# Side-chain replacements in an antibody Fv against a DUF370 protein

The target is a DUF370 domain-containing protein from Bacillales.

Target sequence: MFIHLGGEKIIRSSELIAIFDLSMGKSSKISKQYIAEAMKNKQIEIIGEEENKSLVLTQSKVYYSPISSMTLKKRAHQLLTN

Starting Fv, numbered sequentially along each chain: VH: EVQLQESGPSLVKPSQTLSLTCSVTGDAVESGDWSWIRKFPGNKLEYMGYIEVFDDAFYHPSLKSRISITRDTSKNQYYLQLNSVTTEDTATYYCASFSLSVWGAGTTVTVSS VL: DIVLTQSPATLSVTPGDSVSLSCRASQSVKRQLHWYQQKSHESPRLLIKYASRLVSGIPSRFSGSGSGTDFTLSINSVETEDFGMYFCQQGLSMPLTFGGGTKLEIK

This is the structural model for those sequences.
Amino acid sequence: MFIHLGGEKIIRSSELIAIFDLSMGKSSKISKQYIAEAMKNKQIEIIGEEENKSLVLTQSKVYYSPISSMTLKKRAHQLLTN
Amino acid sequence: EVQLQESGPSLVKPSQTLSLTCSVTGDAVESGDWSWIRKFPGNKLEYMGYIEVFDDAFYHPSLKSRISITRDTSKNQYYLQLNSVTTEDTATYYCASFSLSVWGAGTTVTVSS
Amino acid sequence: DIVLTQSPATLSVTPGDSVSLSCRASQSVKRQLHWYQQKSHESPRLLIKYASRLVSGIPSRFSGSGSGTDFTLSINSVETEDFGMYFCQQGLSMPLTFGGGTKLEIK
């Protein structure tokens, strides 16, 4: 099963670890530290033709995606329930 | 409208630390990712790195051992530190938005005895 | 690192001429290729994003094309304010990289 991250990027649902809202810069220091640790030493790829709205963490890469975290979470939940 | 402005010394001696400030207006520095770029004599542009919204940074591999990018939300600023500079670090330094769509005016730093 | 090679290094033209500038990437950058203009003593100005999307406020004589590894910036009927440096930049993966530039100068 595949999840579309925007542009031409598609990932397998099994690769997905987490989806974060990029507006989380106003979040607590603890939440930001957790996300920063999860991103360490991963290759960074930037998706899209518009302002990035979400960060998608996978086993091998971190993607900046123009698709909102809410929309991506809905896509992921649909796959889990099917 | 987002605006960026660099500030710092124009002359730094070899082996010292270069410290630059980028002042951000029109957006909150904690709400985005922010970059540093430099342009060498001869018009070569180098992407130096960026500070992530999650308070860690990406650094160009060639600079990793001596670069630091940080931010201060109370002043709405982010910073570049480059340690152990040589004359090869002489360049015009720019702060820029993550997408490189908005640039500061640039500040020229000369590394010389 | 993704290497961007721009050609020609210098392009001498008369105002009114139409020109094309080339940028080639060492590997596919998909459509994540952007074009900047930089005049003397100014910061870079974004002209074209995502290979072909003209930035608001940029004159329509500028256009971009290409995908993958081969990209072109075109200027239809060069005006005197167009002389300066032009850089391509890939935005696909870190570190972001720039081409070596093309100098557009008056003949």

Every structure and binding outcome described here is a computational prediction, not a measurement.

## Step 1: heavy-chain E52Y

Heavy-chain E52, in CDR-H2, rests against target M39 and is replaced by tyrosine. Computed against the starting design, E52Y is flat for binding. The tyrosine also lies against M39, so the larger ring appears to find nothing new. The starting Fv remains the working design.

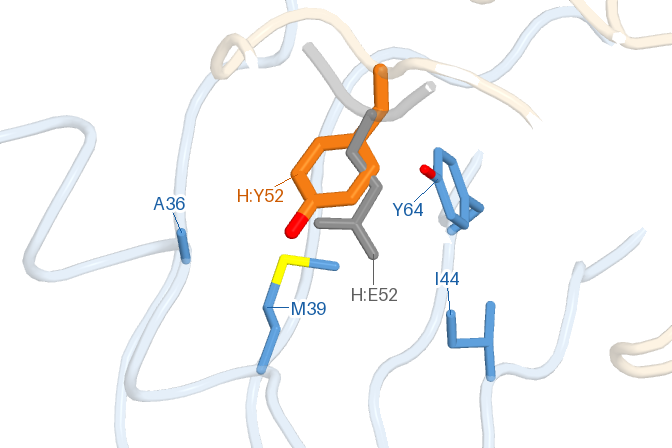
Heavy-chain E52Y, with the old side chain in gray, the new one in orange, and target A36, M39, I44 and Y64 in blue. Throughout, dashed lines are the polar contacts of just the one model drawn; the text follows the consensus of the predictions, so the two can differ.

## Step 2: light-chain L92I

Isoleucine replaces light-chain L92 of CDR-L3, which touches target E45 and shares a backbone-to-backbone hydrogen bond with target I46. Calculations indicate that L92I is neutral toward complex formation, and it is not kept. The backbone bond survives, while the E45 contact and the salt bridge from light-chain K30 to E45 disappear, suggesting that both are dispensable.

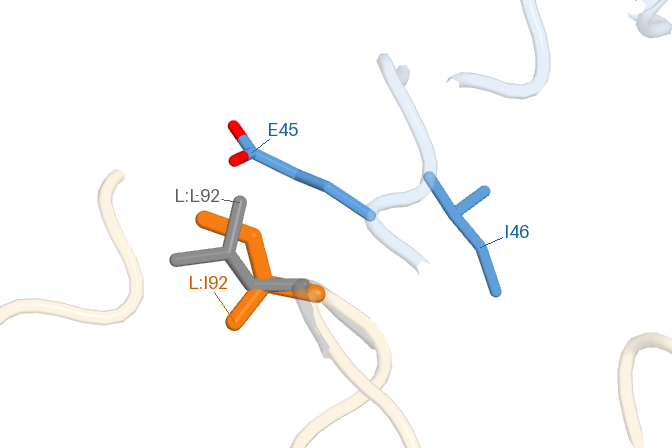
Light-chain L92I beside target E45 and I46.

## Step 3: light-chain G91K

Light-chain G91, a CDR-L3 residue that only grazes target I46, becomes lysine. By prediction, G91K likely makes the Fv a far looser binder than the working design, so glycine stays. No reliable bound arrangement emerges from which to read contacts. A long, charged side chain may simply find no room beside the nonpolar I46.

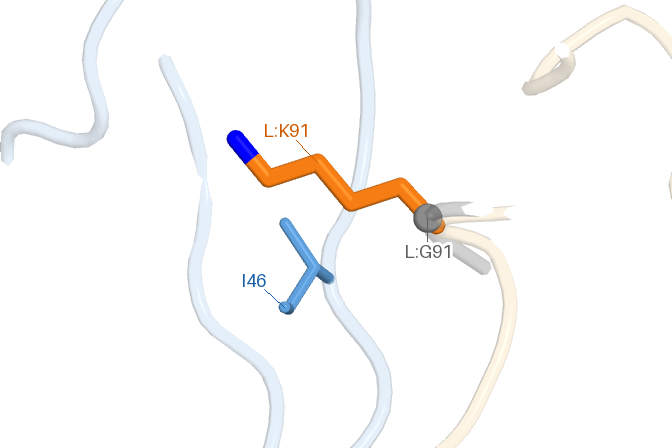
Light-chain G91K beside target I46.

## Step 4: heavy-chain D56F

Heavy-chain D56, in CDR-H2, sits against A36 of the target helix and is replaced by phenylalanine. In the models, the D56F variant seems to bind far more strongly, and it becomes the working design.

The ring keeps the A36 contact and extends to target M39 and I44. These nonpolar side chains probably suit phenylalanine better than a carboxylate, which is costly to remove from water. The gain comes even though heavy-chain D33 loses its hydrogen bond to target Y64 and heavy-chain D55 its salt bridge to target K32.

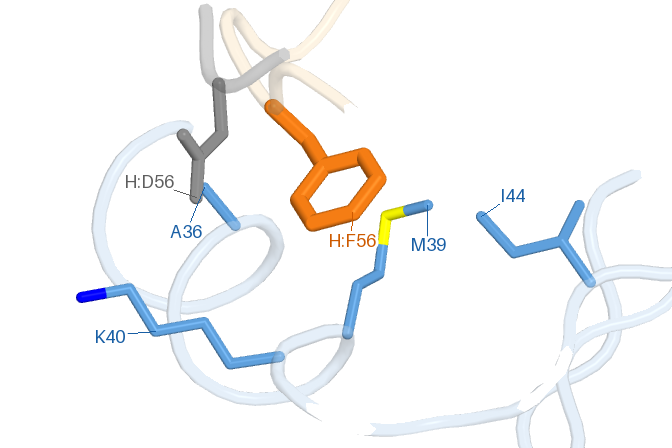
Heavy-chain D56F with target A36, M39, K40 and I44.

## Step 5: heavy-chain Y50W

Tryptophan replaces heavy-chain Y50 of CDR-H2, which both leans on target Y64 and hydrogen-bonds to it. If Y50W is made, the Fv is predicted to bind far worse, and tyrosine is retained. The variant cannot be placed on the target with confidence. Plausibly, the bulkier indole fits poorly and cannot reproduce the bond made by the tyrosine hydroxyl.

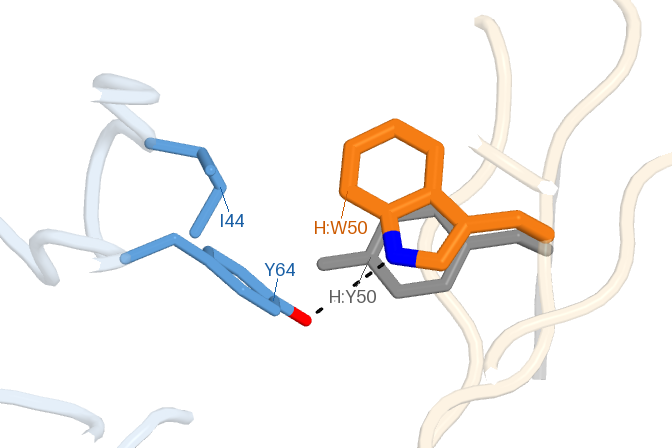
Heavy-chain Y50W with target I44 and Y64.

## Step 6: heavy-chain D33V

Heavy-chain D33, in CDR-H1, now has only marginal contact with target Y64 and is replaced by valine. The computed verdict is probably no real difference in affinity, so aspartate stays. Valine makes no persistent target contact, and heavy-chain F54 loses touch with target L22. With its hydrogen bond already gone, D33 presumably has little to give up.

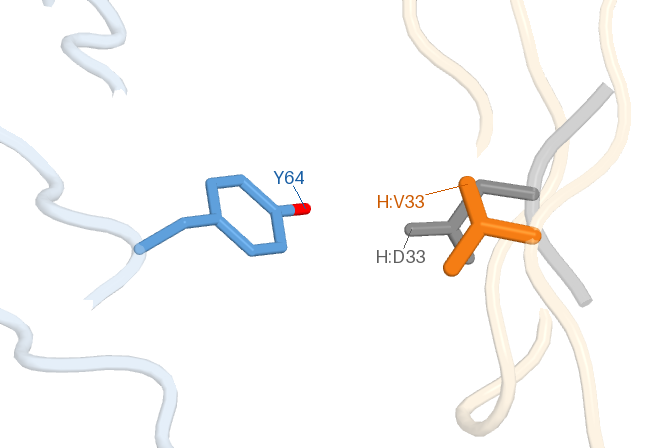
Heavy-chain D33V near target Y64.

## Step 7: light-chain S93I

Light-chain S93, in CDR-L3, skims target Q43, I44 and E45 and is replaced by isoleucine. Computed against the working design, S93I is positive for binding, and it is carried forward. Isoleucine settles against Q43. Although glutamine has a polar tip, its methylene groups offer a packing surface that serine is probably too short to use.

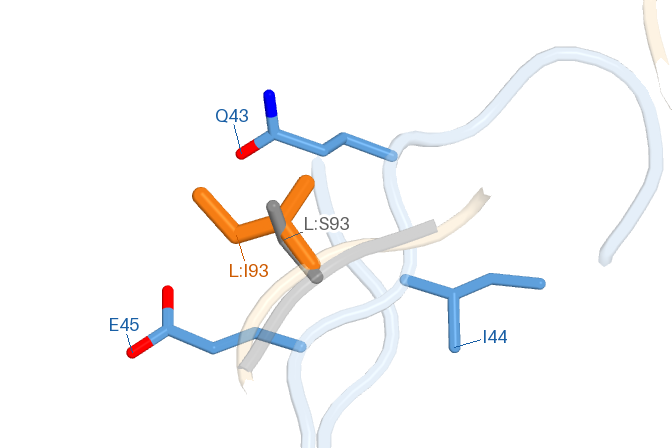
Light-chain S93I alongside target Q43, I44 and E45.

## Step 8: light-chain L96F

Phenylalanine replaces light-chain L96, a CDR-L3 residue in glancing contact with target I46. Calculations indicate that L96F disfavors complex formation, and leucine is kept. The ring actually makes fuller contact with I46, so the contacts do not explain the loss. Crowding where the heavy and light chains meet is one possibility.

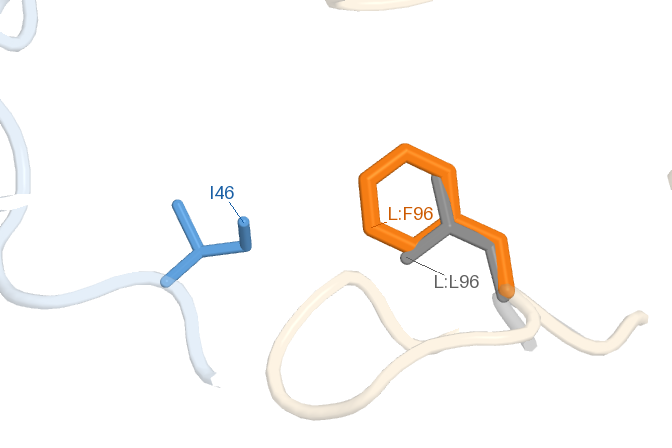
Light-chain L96F beside target I46.

## Step 9: light-chain L92F

Light-chain L92, still touching target E45 and bonded to the backbone of target I46, becomes phenylalanine. As modelled, L92F likely leaves the Fv neither tighter nor looser, and the working design is unchanged.

Both interactions persist. Light-chain K30 loses its salt bridge to E45 but also escapes the like charge of target K9, effects that may offset each other. Since leucine, isoleucine and phenylalanine fare alike, position 92 seems to contribute mainly through its backbone.

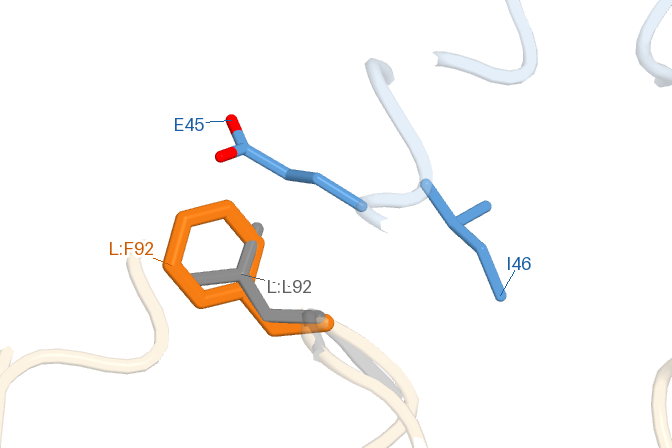
Light-chain L92F with target E45 and I46.

## Step 10: light-chain Q32I

Light-chain Q32, in CDR-L1, hydrogen-bonds to the target backbone at I46 and G48 and is replaced by isoleucine. In the predictions, the Q32I variant seems to bind far less strongly than the working design, and it is set aside. Isoleucine merely brushes G48. Its side chain can neither donate nor accept a hydrogen bond, which probably leaves those backbone groups without a partner.

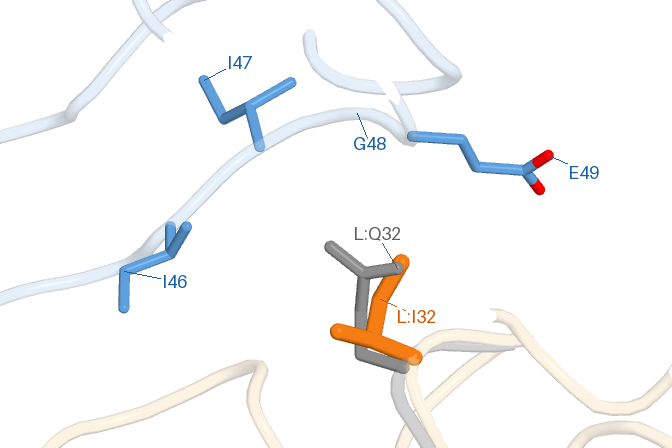
Light-chain Q32I with target I46, I47, G48 and E49.

## Step 11: heavy-chain E52I

Isoleucine replaces heavy-chain E52, which in the working design only lightly touches target M39, L55 and Y64. If E52I is made, the Fv is expected to bind far worse, so glutamate stays.

Isoleucine presses against Y64, and heavy-chain Y50 loses its packing there. Heavy-chain F56 trades target K40 and I44 for K32 and I35, while heavy-chain F58 picks up target M39. A branched, wholly nonpolar residue here seems to unsettle the neighboring rings.

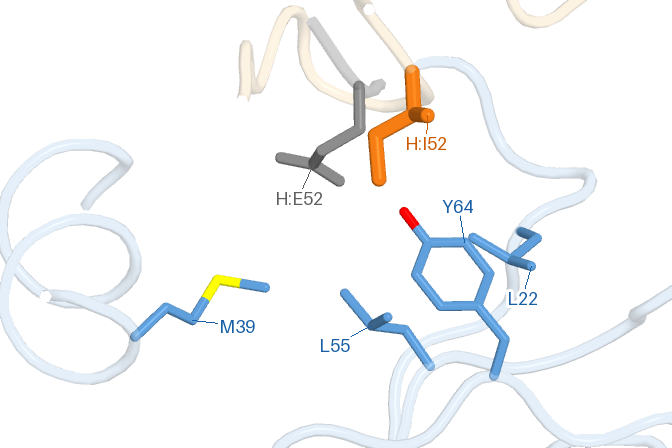
Heavy-chain E52I among target L22, M39, L55 and Y64.

## Step 12: light-chain I93L

Light-chain I93, which lies against target Q43, is replaced by its isomer leucine. The prediction for I93L reads as probably no real change in affinity, and isoleucine remains. Leucine holds Q43 and also reaches target E45, without evident benefit. Covering Q43 with an aliphatic group appears to matter more than where that group branches.

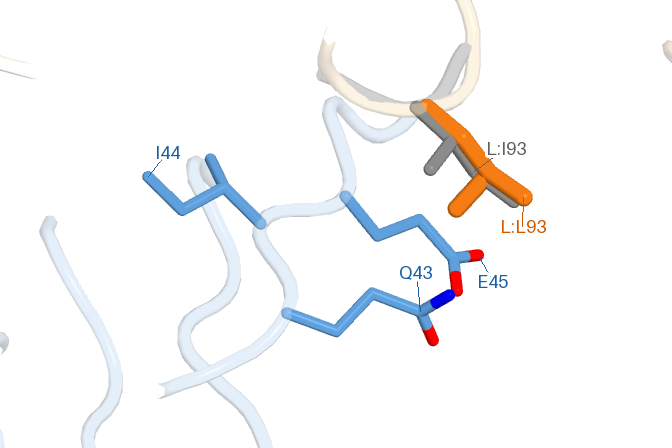
Light-chain I93L alongside target Q43, I44 and E45.

## Step 13: heavy-chain F58I

Heavy-chain F58, in CDR-H2, rests on target I44 and becomes isoleucine. Computed against the working design, F58I is flat for binding and is not adopted.

Isoleucine maintains the I44 contact, so a ring seems unnecessary, but the surroundings shift. Heavy-chain F56 lets go of target K40 and I44, while heavy-chain E52 gains packing and a hydrogen bond with target Y64. Target K32 meets heavy-chain D55 and is no longer near the like charge of heavy-chain R71. These changes may roughly cancel.

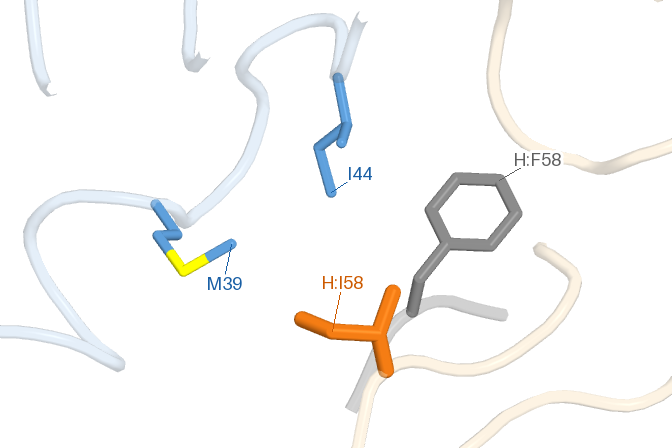
Heavy-chain F58I with target M39 and I44.

## Step 14: heavy-chain E52N

Heavy-chain E52, in faint contact with target M39, L55 and Y64, is replaced by asparagine. Calculations indicate that E52N favors complex formation, and it joins the working design.

Asparagine hydrogen-bonds to Y64, heavy-chain D33 recovers its own bond to that residue, and heavy-chain Y50 regains contact with target I44. A short, neutral amide appears well matched to this site. Glutamate and tyrosine have polar groups but may be too long to place them as well, whereas isoleucine has none to offer.

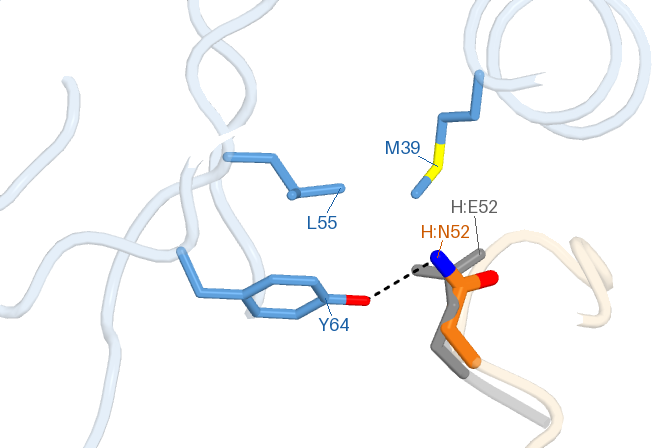
Heavy-chain E52N with target M39, L55 and Y64.

## Step 15: heavy-chain F56M

Methionine replaces heavy-chain F56, which spans target A36, M39, K40 and I44. By prediction, F56M likely makes the Fv a looser binder, so phenylalanine stays.

Methionine retains only A36 and M39, and heavy-chain N52 loses its hydrogen bond to target Y64. Being nonpolar is apparently not enough. A broad, rigid ring probably covers this patch better than either a flexible methionine or a short aspartate.

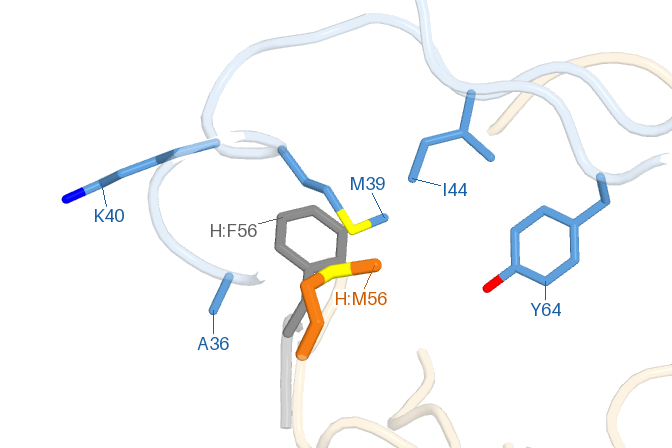
Heavy-chain F56M with target A36, M39, K40, I44 and Y64.

## Step 16: light-chain Y50H

Light-chain Y50, in CDR-L2, lies against target E49 and is replaced by histidine. The modelled Y50H variant seems to bind about as strongly as the working design, which keeps its tyrosine. Histidine makes the same contact, suggesting that either flat ring serves against this loop residue.

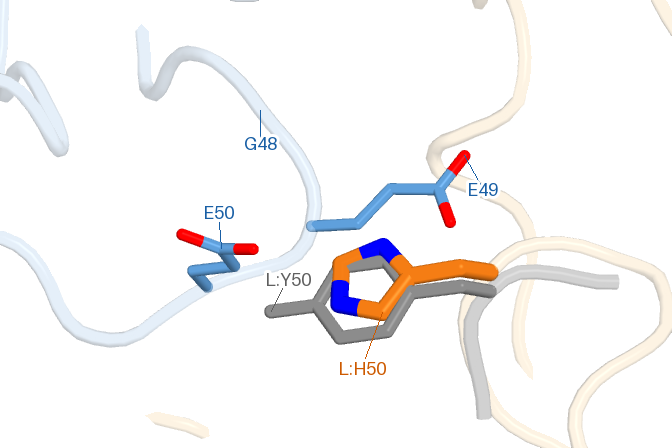
Light-chain Y50H near target G48, E49 and E50.

## The design with heavy-chain E52N and D56F and light-chain S93I

The best design of the series carries these three replacements. It is predicted to bind far better than the starting Fv, and its interface is modelled with confidence.

Final Fv: VH: EVQLQESGPSLVKPSQTLSLTCSVTGDAVESGDWSWIRKFPGNKLEYMGYINVFDFAFYHPSLKSRISITRDTSKNQYYLQLNSVTTEDTATYYCASFSLSVWGAGTTVTVSS VL: DIVLTQSPATLSVTPGDSVSLSCRASQSVKRQLHWYQQKSHESPRLLIKYASRLVSGIPSRFSGSGSGTDFTLSINSVETEDFGMYFCQQGLIMPLTFGGGTKLEIK

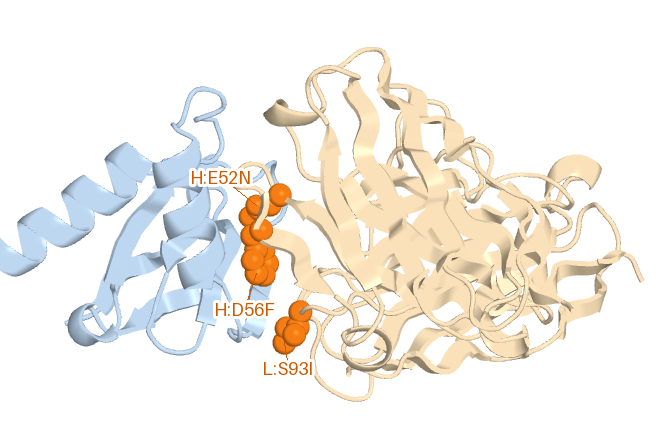
The whole final complex, with the target in pale blue, the Fv in pale orange and the side chains that differ from the start as orange spheres.

## What the target asks of a binder

The predictions favor aromatic cover for the target helix and the nonpolar residues beside it. Phenylalanine at heavy-chain 56 gives the largest gain, bridging from the helix to target I44. Heavy-chain F54 covers target L22, K32, I35 and L55, although no replacement tests its contribution.

Around target Y64, they favor well-fitted hydrogen-bonding groups: tyrosine at heavy-chain 50 and asparagine at heavy-chain 52, with heavy-chain D33 and F98 also in contact. Along the target strand from Q43 onward, they favor backbone recognition by light-chain Q32, accompanied by the backbones of light-chain 92 and 94. Isoleucine or leucine at light-chain 93 adds useful packing.

Light-chain 50 and 92 and heavy-chain 58 tolerate the replacements tried. The models disfavor lysine at light-chain 91, tryptophan at heavy-chain 50, phenylalanine at light-chain 96, aspartate or methionine at heavy-chain 56, and isoleucine at light-chain 32 or heavy-chain 52. Added nonpolar bulk is thus predicted to help over the target helix and Q43, and to hurt where it takes the place of polar groups facing target Y64 at heavy-chain 50 and 52 or the target backbone at light-chain 32.